# Mutating an antibody Fv against YkuV

The target is the thiol-disulfide oxidoreductase YkuV.

Target sequence: MPLRTKSPLPSLDGAAAWVNGPEPTAEELAGHPVLVHFWSVSCYICHNVADVVSGWREKYGPQGLKVIAVHQPRSADELDVAKVTEDAHGEMGITQPLAVDSTHAIVKQFQNEFVPAYYVFDRNHELVHRQAGDRGFERLEQKIEEVLAPAEVPAS

Starting Fv, numbered sequentially along each chain: VH: EVQLVESGGGLVQPGGSLRLSCAASGFTFRRHPMHWVRQAPGKGLEWVSAISRSDINAYYADSVKGRFTISRDNSKNTLYLQMNSLRAEDTAVYYCARFPVYNPDGKREKDVWGQGTLVTVSS VL: DIQMTQSPSSLSASVGDRVTITCQASQDIFGYLNWYQQKPGKAPKLLIYDTDYLQTGVPSRFSGSGSGTDFTFTISSLQPEDIATYYCQQMQDWPPTFGQGTKVEIK

Co-folded model of the target and the binder:
Amino acid sequence: MPLRTKSPLPSLDGAAAWVNGPEPTAEELAGHPVLVHFWSVSCYICHNVADVVSGWREKYGPQGLKVIAVHQPRSADELDVAKVTEDAHGEMGITQPLAVDSTHAIVKQFQNEFVPAYYVFDRNHELVHRQAGDRGFERLEQKIEEVLAPAEVPAS
Amino acid sequence: EVQLVESGGGLVQPGGSLRLSCAASGFTFRRHPMHWVRQAPGKGLEWVSAISRSDINAYYADSVKGRFTISRDNSKNTLYLQMNSLRAEDTAVYYCARFPVYNPDGKREKDVWGQGTLVTVSS
Amino acid sequence: DIQMTQSPSSLSASVGDRVTITCQASQDIFGYLNWYQQKPGKAPKLLIYDTDYLQTGVPSRFSGSGSGTDFTFTISSLQPEDIATYYCQQMQDWPPTFGQGTKVEIK
């Protein structure tokens, strides 16, 4: 069962390692929209679209978007943290916090089936959009912009 | 204009070597993996080799492993294929290719192929 | 590596005929499948990506379908200019492998 709209941001417990810094704390995420991005070292199309996700991190990070990457292994040959780290840095340009999810602990919480996949959570950490693949980036970016929009300022 | 131009093909004896070059222009070469694909006379396309954009990873078809080496020079926008221990079955037109890719803005760019360079391995 | 098997290896058809080519992957490729056309003496060109999405400028008589491991490429009404060899390619995994090709000729 895919993660449904309005579901809370699942637990990020159980990763074999965190890369590019420690696991984000609840305090660090509080009040910020979150983009969670699933990928695999063996996934050609994941590498092909990597710069799109990096672009969103650079454009929307300063506006308060928290971006988290999750490596979802697709075979026993993809479990080594050092190899995942090398690929994340050299091929994917991942500089955001990265969970190396070698046991699929995080994958199971999201019930994620495919890579690349993208989950957009609002400031209350409720899921507003999930998407997979290499199409529909305009809609996905629109959802990112929607969750970043400030509350309407009351007339004074 | 997006363009790939191969060079370095020619006639070589079995056991010989050649180095193919592919000059890229009109796109950001360093952002994308690059591929060599060959086609023997009257035959289908055979994927030969690929190199990732950072060149950390190189991939080879079983038929060429240990004999061919792919490399790239991002400062010169050039892809290379060093072919050693050539055999008659390596006779083919060799294409350099960039398969469909995504720009950072999310727009997809179509495939780009060179015109091909002929390698003939014959006594 | 993911192996791609095309069928048939060749076919002959008349102008106006519906032509169907199949491609089978050795494992699920989640719809990340391209179809290329190669005319004699030319480099290949992309017609269809992601199973069923037409590349800009490709005539609507070309279409694709399928899921999982099984994919189909169709020319709804064969034209003389469609004489070519057609290839599928998976884009799921490194390396992005091709099928062996299907040569299409006019009777």
């Amino acid at each position: 069962m895919p993660l449904r709209t309005k579901s809370p941001l699942p637990s990020l417990d159980g990763a074999a390692a965190w890369v590019n810094g420690p696991e984000p704390t609840a305090e660090e995420l509080a009040g910020h929209p979150v983009l969670v991005h699933f990928w695999s070292v063996s996934c050609y199309i994941c590498h092909n679209v990597a710069d799109v996700v990096s672009g969103w991190r650079e454009k929307y990070g300063p506006q308060g978007l928290k971006v988290i990457a999750v490596h979802q292994p697709r075979s026993a040959d993809e479990l080594d943290v050092a190899k995942v780290t090398e690929d994340a840095h050299g091929e994917m340009g991942i500089t955001q916090p990265l969970a190396v999810d070698s046991t699929h602990a995080i994958v199971k919480q999201f019930q994620n089936e495919f890579v690349p996949a993208y989950y957009v959570f609002d400031r209350n950490h409720e899921l507003v959009h999930r998407q997979a693949g290499d199409r529909g980036f305009e809609r996905l970016e629109q959802k990112i912009e929607e969750v970043l929009a400030p509350a309407e300022v009351p007339a004074s | 204009e997006v363009q790939l131009v191969e060079s370095g093909g020619g006639l070589v004896q079995p056991g010989g070597s050649l180095r193919l070059s592919c000059a890229a222009s009109g796109f950001t070469f360093r952002r994308h993996p690059m591929h060599w694909v060959r086609q023997a006379p009257g035959k289908g396309l055979e994927w030969v080799s690929a190199i990732s954009r950072s060149d950390i990873n190189a991939y080879y078809a079983d038929s060429v492993k240990g004999r061919f080496t792919i490399s790239r020079d991002n400062s010169k926008n050039t892809l290379y294929l060093q072919m050693n221990s050539l055999r008659a079955e390596d006779t083919a037109v060799y294409y350099c290719a960039r398969f469909p890719v995504y720009n950072p803005d999310g727009k997809r760019e179509k495939d780009v192929w060179g015109q091909g360079t002929l390698v003939t391995v014959s006594s | 590596d993911i192996q791609m098997t095309q069928s048939p290896s060749s076919l002959s058809a008349s102008v106006g005929d519906r032509v169907t080519i199949t491609c089978q992957a050795s494992q699920d490729i989640f719809g990340y499948l391209n179809w290329y056309q190669q005319k004699p003496g030319k480099a290949p060109k992309l017609l269809i990506y992601d199973t069923d999405y037409l590349q800009t400028g490709v005539p609507s008589r070309f279409s694709g379908s399928g899921s999982g491991t099984d994919f189909t490429f169709t020319i709804s009404s064969l034209q003389p200019e469609d004489i070519a060899t057609y290839y599928c390619q998976q884009m799921q995994d490194w390396p992005p492998t091709f099928g062996q090709g299907t040569k299409v000729e006019i009777k």

Nothing here is measured: all structures and effects on binding are a model's predictions.

## Heavy-chain Y102L + light-chain D50E

Heavy-chain Y102 lies against target N48, V49, D134 and F137 and hydrogen-bonds to D134, while light-chain D50 forms a salt bridge with target R135. Changing them to leucine and glutamate is computed to be unfavorable, so the start remains the running best.

Light-chain E50 preserves the bridge, but the leucine reaches only V49 and F137. Losing the tyrosine's ring and hydroxyl is the likelier cost.

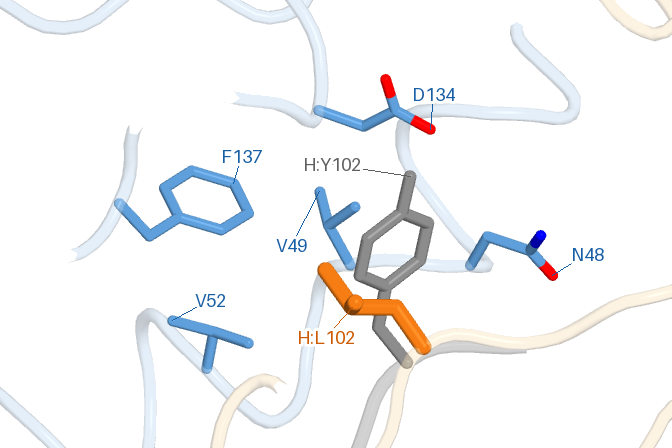
Heavy-chain Y102L, with the old side chain gray, the new one orange, and target N48, V49, V52, D134 and F137 blue. The close-ups each come from a single predicted structure, whose polar contacts are dashed; the discussion ignores those that don't recur across predictions.

## Light-chain Y53S + M91L + Q92Y

In the light chain, Y53 grazes target R135, M91 rests on target Y44, and Q92 bonds to Y44 backbone to backbone. The mutant is computed to be unfavorable and is dropped.

The new tyrosine adds contacts with target I45, R74 and F114, and the leucine stays on Y44. However, the serine leaves R135, and heavy-chain contacts with target G90 and E91 thin out, which may outweigh the gains.

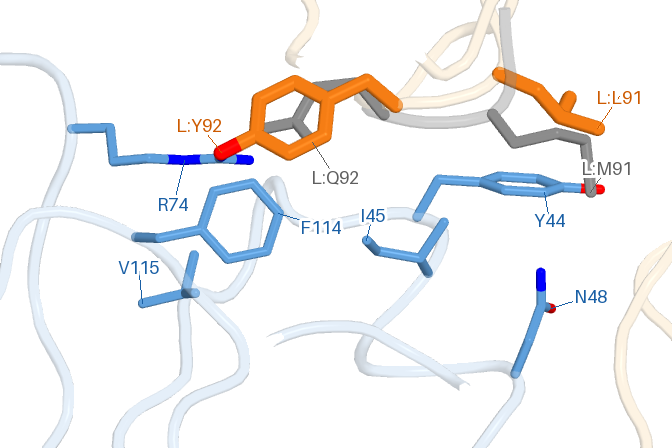
Light-chain Q92Y + M91L with target Y44, I45, R74 and F114.

## Heavy-chain F99I + G106S

Heavy-chain F99 only brushes target Y44, as G106 does target V52 and F137. Replacing both is computed to be strongly unfavorable.

The isoleucine remains marginal, the serine has no lasting contact, and heavy-chain Y102 loses a hydrogen bond to target D134. Direct contacts explain little; the original pair may help shape CDR-H3.

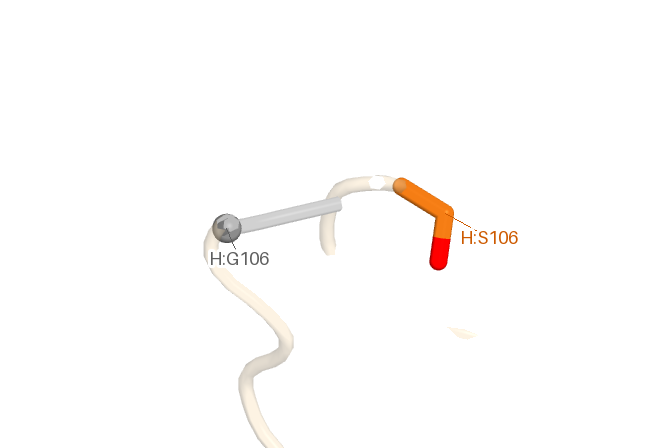
Heavy-chain G106S, with the old binder overlaid on the new pose.

## Heavy-chain S54A + light-chain G31Y

Heavy-chain S54 touches target G90 and hydrogen-bonds to target E91; light-chain G31 has no stable partner. This mutant is computed to be favorable and becomes the running best.

The tyrosine lies against target R135 and bonds to the backbone of target A132 and D134, although light-chain D50 loses its salt bridge. The backbones of heavy-chain A54, D55 and I56 now all bond to target E91, an arrangement well suited to a carboxylate. Either mutation could account for the gain.

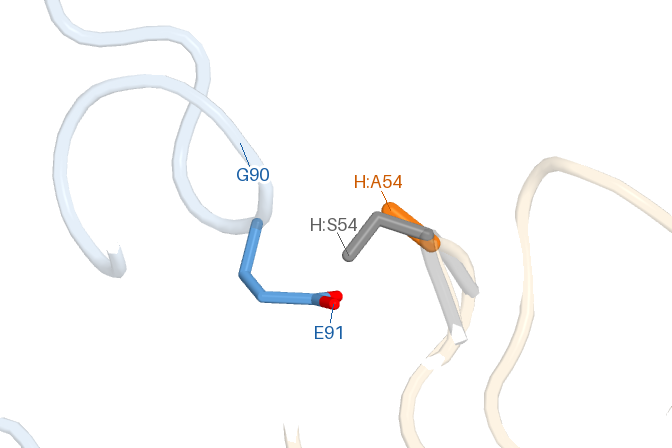
Heavy-chain S54A beside target G90 and E91.

## Heavy-chain S52N + Y102F + P104E

Heavy-chain S52 hydrogen-bonds to target E91, Y102 bonds to target D134, and P104 leans on target D51. Together, the mutations are computed to be unfavorable.

The asparagine and phenylalanine keep the packing but lose the hydrogen bonds, a plausible cost. The glutamate finds no partner, perhaps repelled by D51.

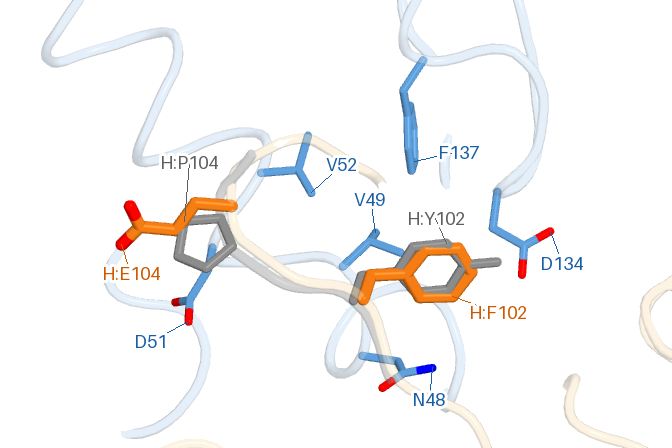
Heavy-chain Y102F + P104E with target V49, D51, D134 and F137.

## Heavy-chain S52R + light-chain F30K + Y32A

Heavy-chain S52 bonds to target E91. Light-chain F30 covers target F114 and A132, and light-chain Y32 meets target I45, G133 and the V115 backbone. The combination is computed to be strongly unfavorable.

The arginine reaches target V41, H47 and D87, but heavy-chain D55 loses its bond to E91. The lysine retains only F114, and the alanine loses contact. Both crowding in CDR-H2 and the removal of two aromatic rings may contribute.

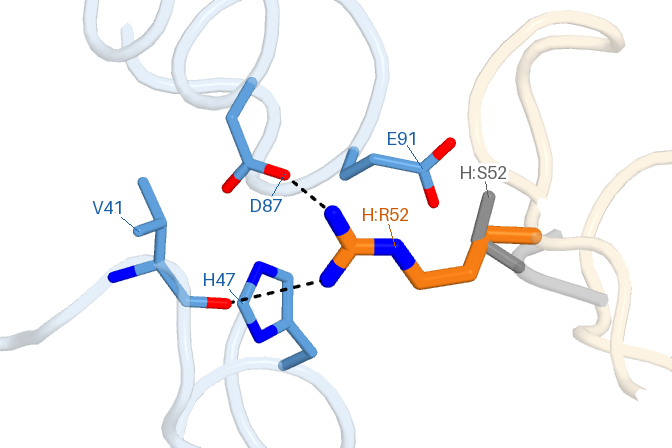
Heavy-chain S52R among target V41, H47, D87 and E91.

## Light-chain F30R + Y53S + Q92Y

Light-chain F30 contacts target F114 and A132, Y53 now rests on target R135, and Q92 bonds to the target Y44 backbone. Against the running best, this mutant is computed to be unfavorable.

The new tyrosine bonds to target R74, but the arginine gives up A132 and the serine gives up R135. The added bond apparently does not repay the lost aromatic packing.

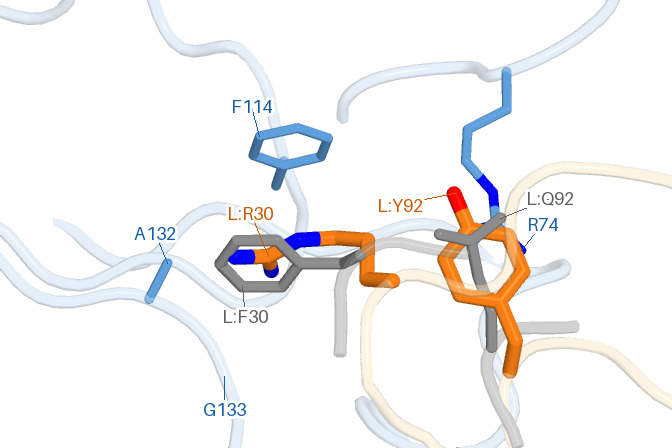
Light-chain Q92Y + F30R with target R74, F114, A132 and G133.

## Heavy-chain N103D + P104S + light-chain M91E

Heavy-chain N103 skims target V52, and P104 sits on target D51. Light-chain M91 contacts target Y44 and I45. The change is computed to be favorable, and all three mutations join the running best.

Light-chain E91 hydrogen-bonds to Y44, while heavy-chain H35 lets go of it. The new heavy-chain residues hardly reach the target, but their neighbors V101 and Y102 gain contacts with target N48 and V52. A carboxylate partner for Y44 or a resettled CDR-H3 could explain the result.

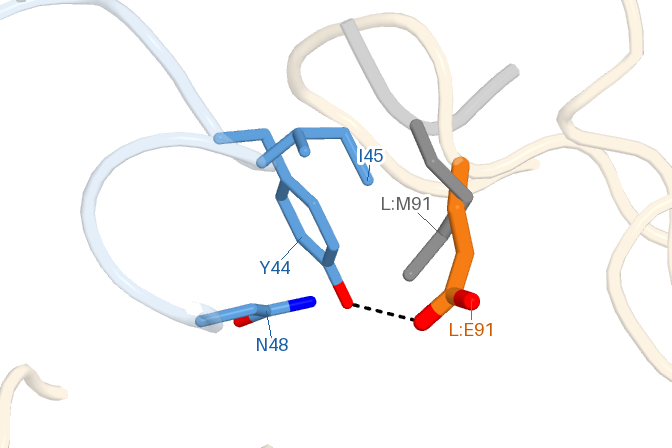
Light-chain M91E beside target Y44, I45 and N48.

## Heavy-chain P100T + light-chain D52T

Heavy-chain P100 and light-chain D52 make glancing contact with target N48 and R135, respectively. Placing threonine at both is computed to be unfavorable.

Neither threonine engages more closely, and two light-chain hydrogen bonds to R135 disappear elsewhere. The effect is probably indirect, possibly through loop shape.

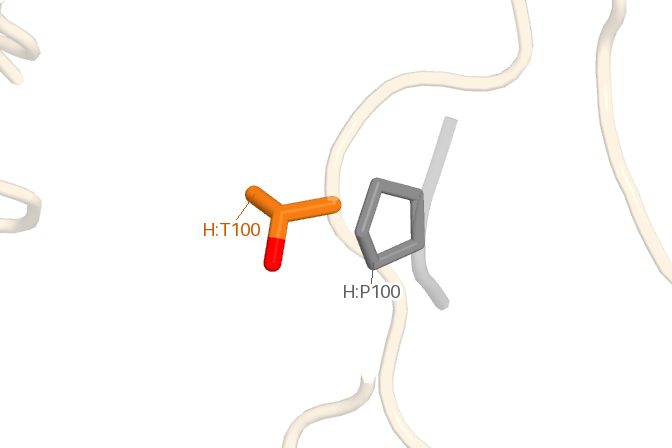
Close-up of heavy-chain P100T.

## Heavy-chain R53Y + N57R + Y102F

Heavy-chain R53 forms a salt bridge with target D51 and also holds target E91. Heavy-chain N57 and Y102 hydrogen-bond to target D87 and D134, respectively. This set is computed to be strongly unfavorable.

The new arginine pairs with D87, but the tyrosine scarcely reaches D51 and the phenylalanine cannot bond to D134. The pose shifts, and the backbone bonds to target E91 vanish, suggesting that R53 helps anchor CDR-H2.

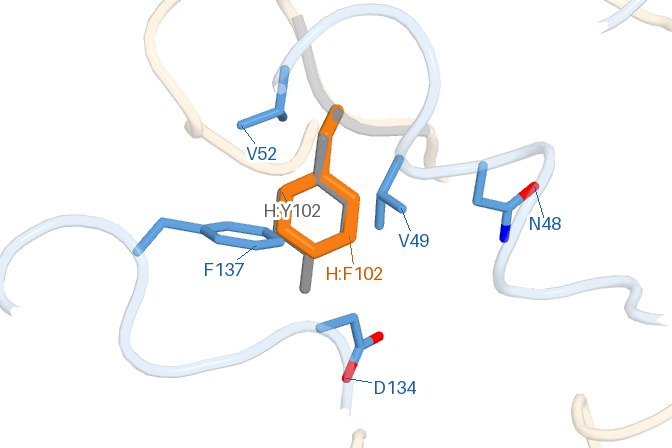
Heavy-chain Y102F among target N48, V49, V52, D134 and F137.

## Heavy-chain V101H + Y102W

Heavy-chain V101 touches target N48, while Y102 fits among target V49, V52, D134 and F137. Enlarging both is computed to be strongly unfavorable.

The histidine still meets N48, but the tryptophan loses V52 and both hydrogen bonds to D134. Light-chain E91 also loses its bond to target Y44. The site seems to suit tyrosine's size and hydroxyl, though the histidine may share the blame.

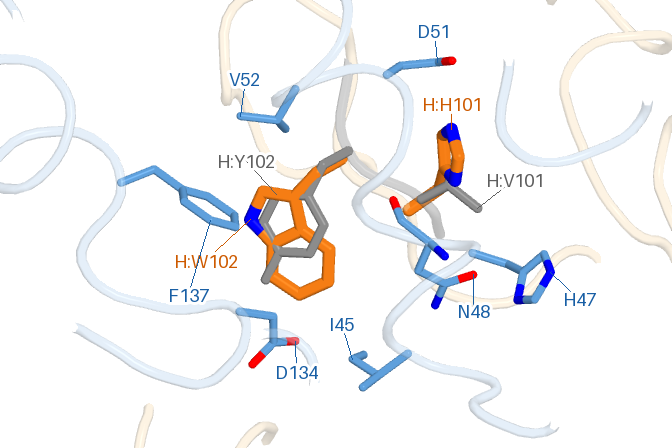
Heavy-chain Y102W + V101H with target N48, V52, D134 and F137.

## Heavy-chain G106D + light-chain D52S

Heavy-chain G106 lies at the fringe of target V52 and F137, and light-chain D52 at the fringe of target R135. The pair of mutations is computed to be unfavorable.

The aspartate merely grazes R135, the serine loses contact, and heavy-chain Y102 sheds bonds to the backbones of target N48 and D134. As with G106S, removing glycine may distort the loop that positions Y102.

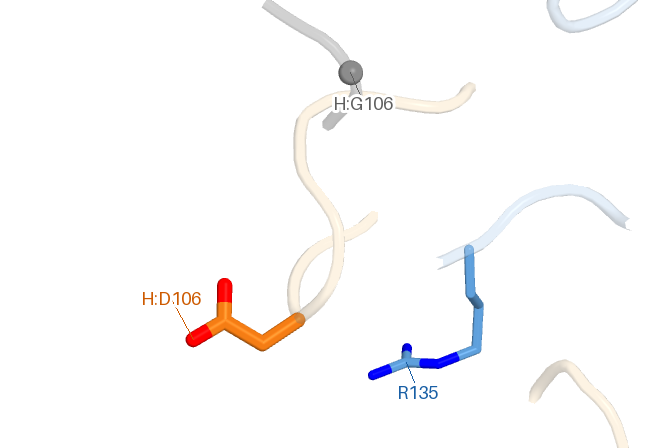
Heavy-chain G106D near target R135, with the old binder overlaid on the new pose.

## Heavy-chain N57D + S104W

Heavy-chain N57 hydrogen-bonds to target D87, and S104 lightly touches target D51, V52 and G55. The mutant is computed to be strongly unfavorable.

The tryptophan settles against D51 and G55, but the aspartate puts a negative charge beside D87. Repulsion is the likeliest cause, although a penalty for the added bulk cannot be excluded.

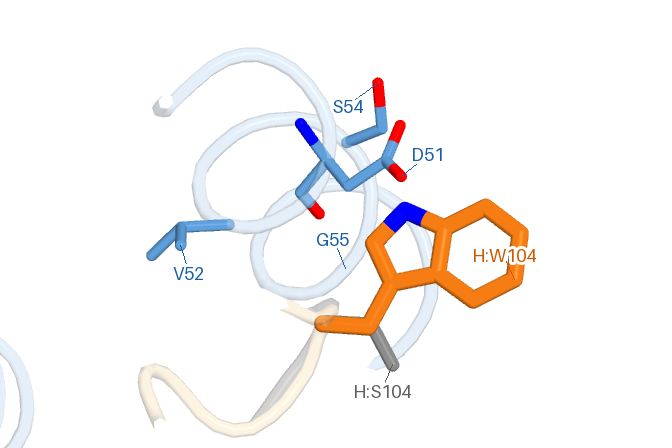
Heavy-chain S104W with target D51, V52, S54 and G55.

## Heavy-chain R31T + D103Y + light-chain E91K

Heavy-chain R31 pairs with target D51, heavy-chain D103 brushes target D51 and V52, and light-chain E91 bonds to target Y44. Altering these three charges is computed to be strongly unfavorable.

The lysine gains a salt bridge with target D134 but drops the Y44 hydrogen bond. The threonine abandons D51, and the tyrosine adds little. The two lost polar contacts probably dominate.

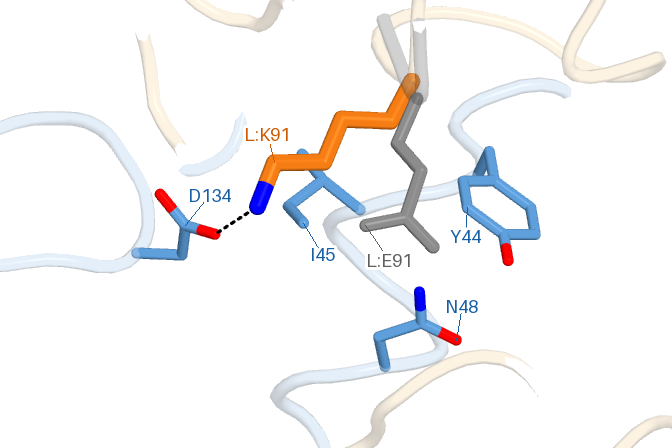
Light-chain E91K with target Y44, I45, N48 and D134.

## Heavy-chain S52R + light-chain F30V

Heavy-chain S52 hydrogen-bonds to target E91, and light-chain F30 rests on target F114. Substituting arginine and valine is computed to be strongly unfavorable.

The valine keeps F114, and the arginine bridges to target D87, but heavy-chain D55 and I56 lose their backbone bonds to target E91. Both S52R mutants loosen this network, suggesting that arginine is too large here.

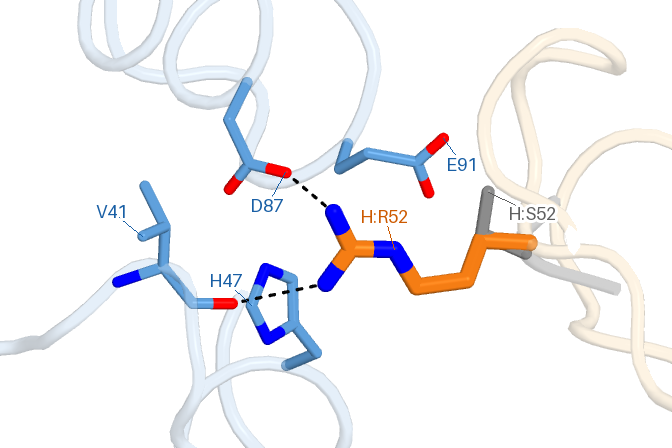
Heavy-chain S52R with target V41, H47, D87 and E91.

## Heavy-chain S54A + N103D + P104S + light-chain G31Y + M91E

The best design overall carries these five mutations. It is computed to be strongly favorable relative to the start, with a confidently predicted interface.

Final sequence: VH: EVQLVESGGGLVQPGGSLRLSCAASGFTFRRHPMHWVRQAPGKGLEWVSAISRADINAYYADSVKGRFTISRDNSKNTLYLQMNSLRAEDTAVYYCARFPVYDSDGKREKDVWGQGTLVTVSS VL: DIQMTQSPSSLSASVGDRVTITCQASQDIFYYLNWYQQKPGKAPKLLIYDTDYLQTGVPSRFSGSGSGTDFTFTISSLQPEDIATYYCQQEQDWPPTFGQGTKVEIK

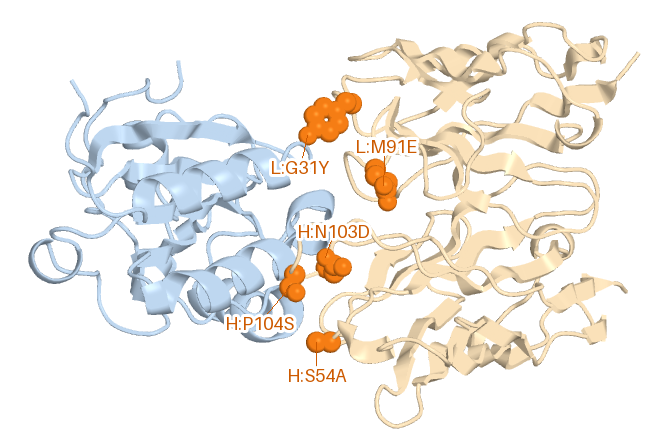
The final complex, with the target pale blue, the binder pale orange and the mutated side chains as orange spheres.

## What the predictions favor against YkuV

No mutation is tested alone, so preferences at single positions are inferences.

In the heavy chain, the predictions favor arginines at 31 and 53 facing target D51, and small residues, S52 and A54, in the loop whose backbone cradles target E91. Neutral N57 suits target D87. Position 102 favors tyrosine, which combines packing against target V49, V52 and F137 with hydrogen bonds to target D134.

In the light chain, they favor aromatics at 30, 31, 32 and 53 across target F114, I45, D134 and R135. Target Y44 is held by a hydrogen-bond acceptor at light-chain 91, with packing from light-chain W94 and P96.

The predictions argue against arginine at heavy-chain 52, an acid at heavy-chain 57, and treating heavy-chain F99, P100 or G106 as free to change because they touch little. New contacts tend not to pay when the existing hydrogen bonds to target Y44, E91 or D134 are lost.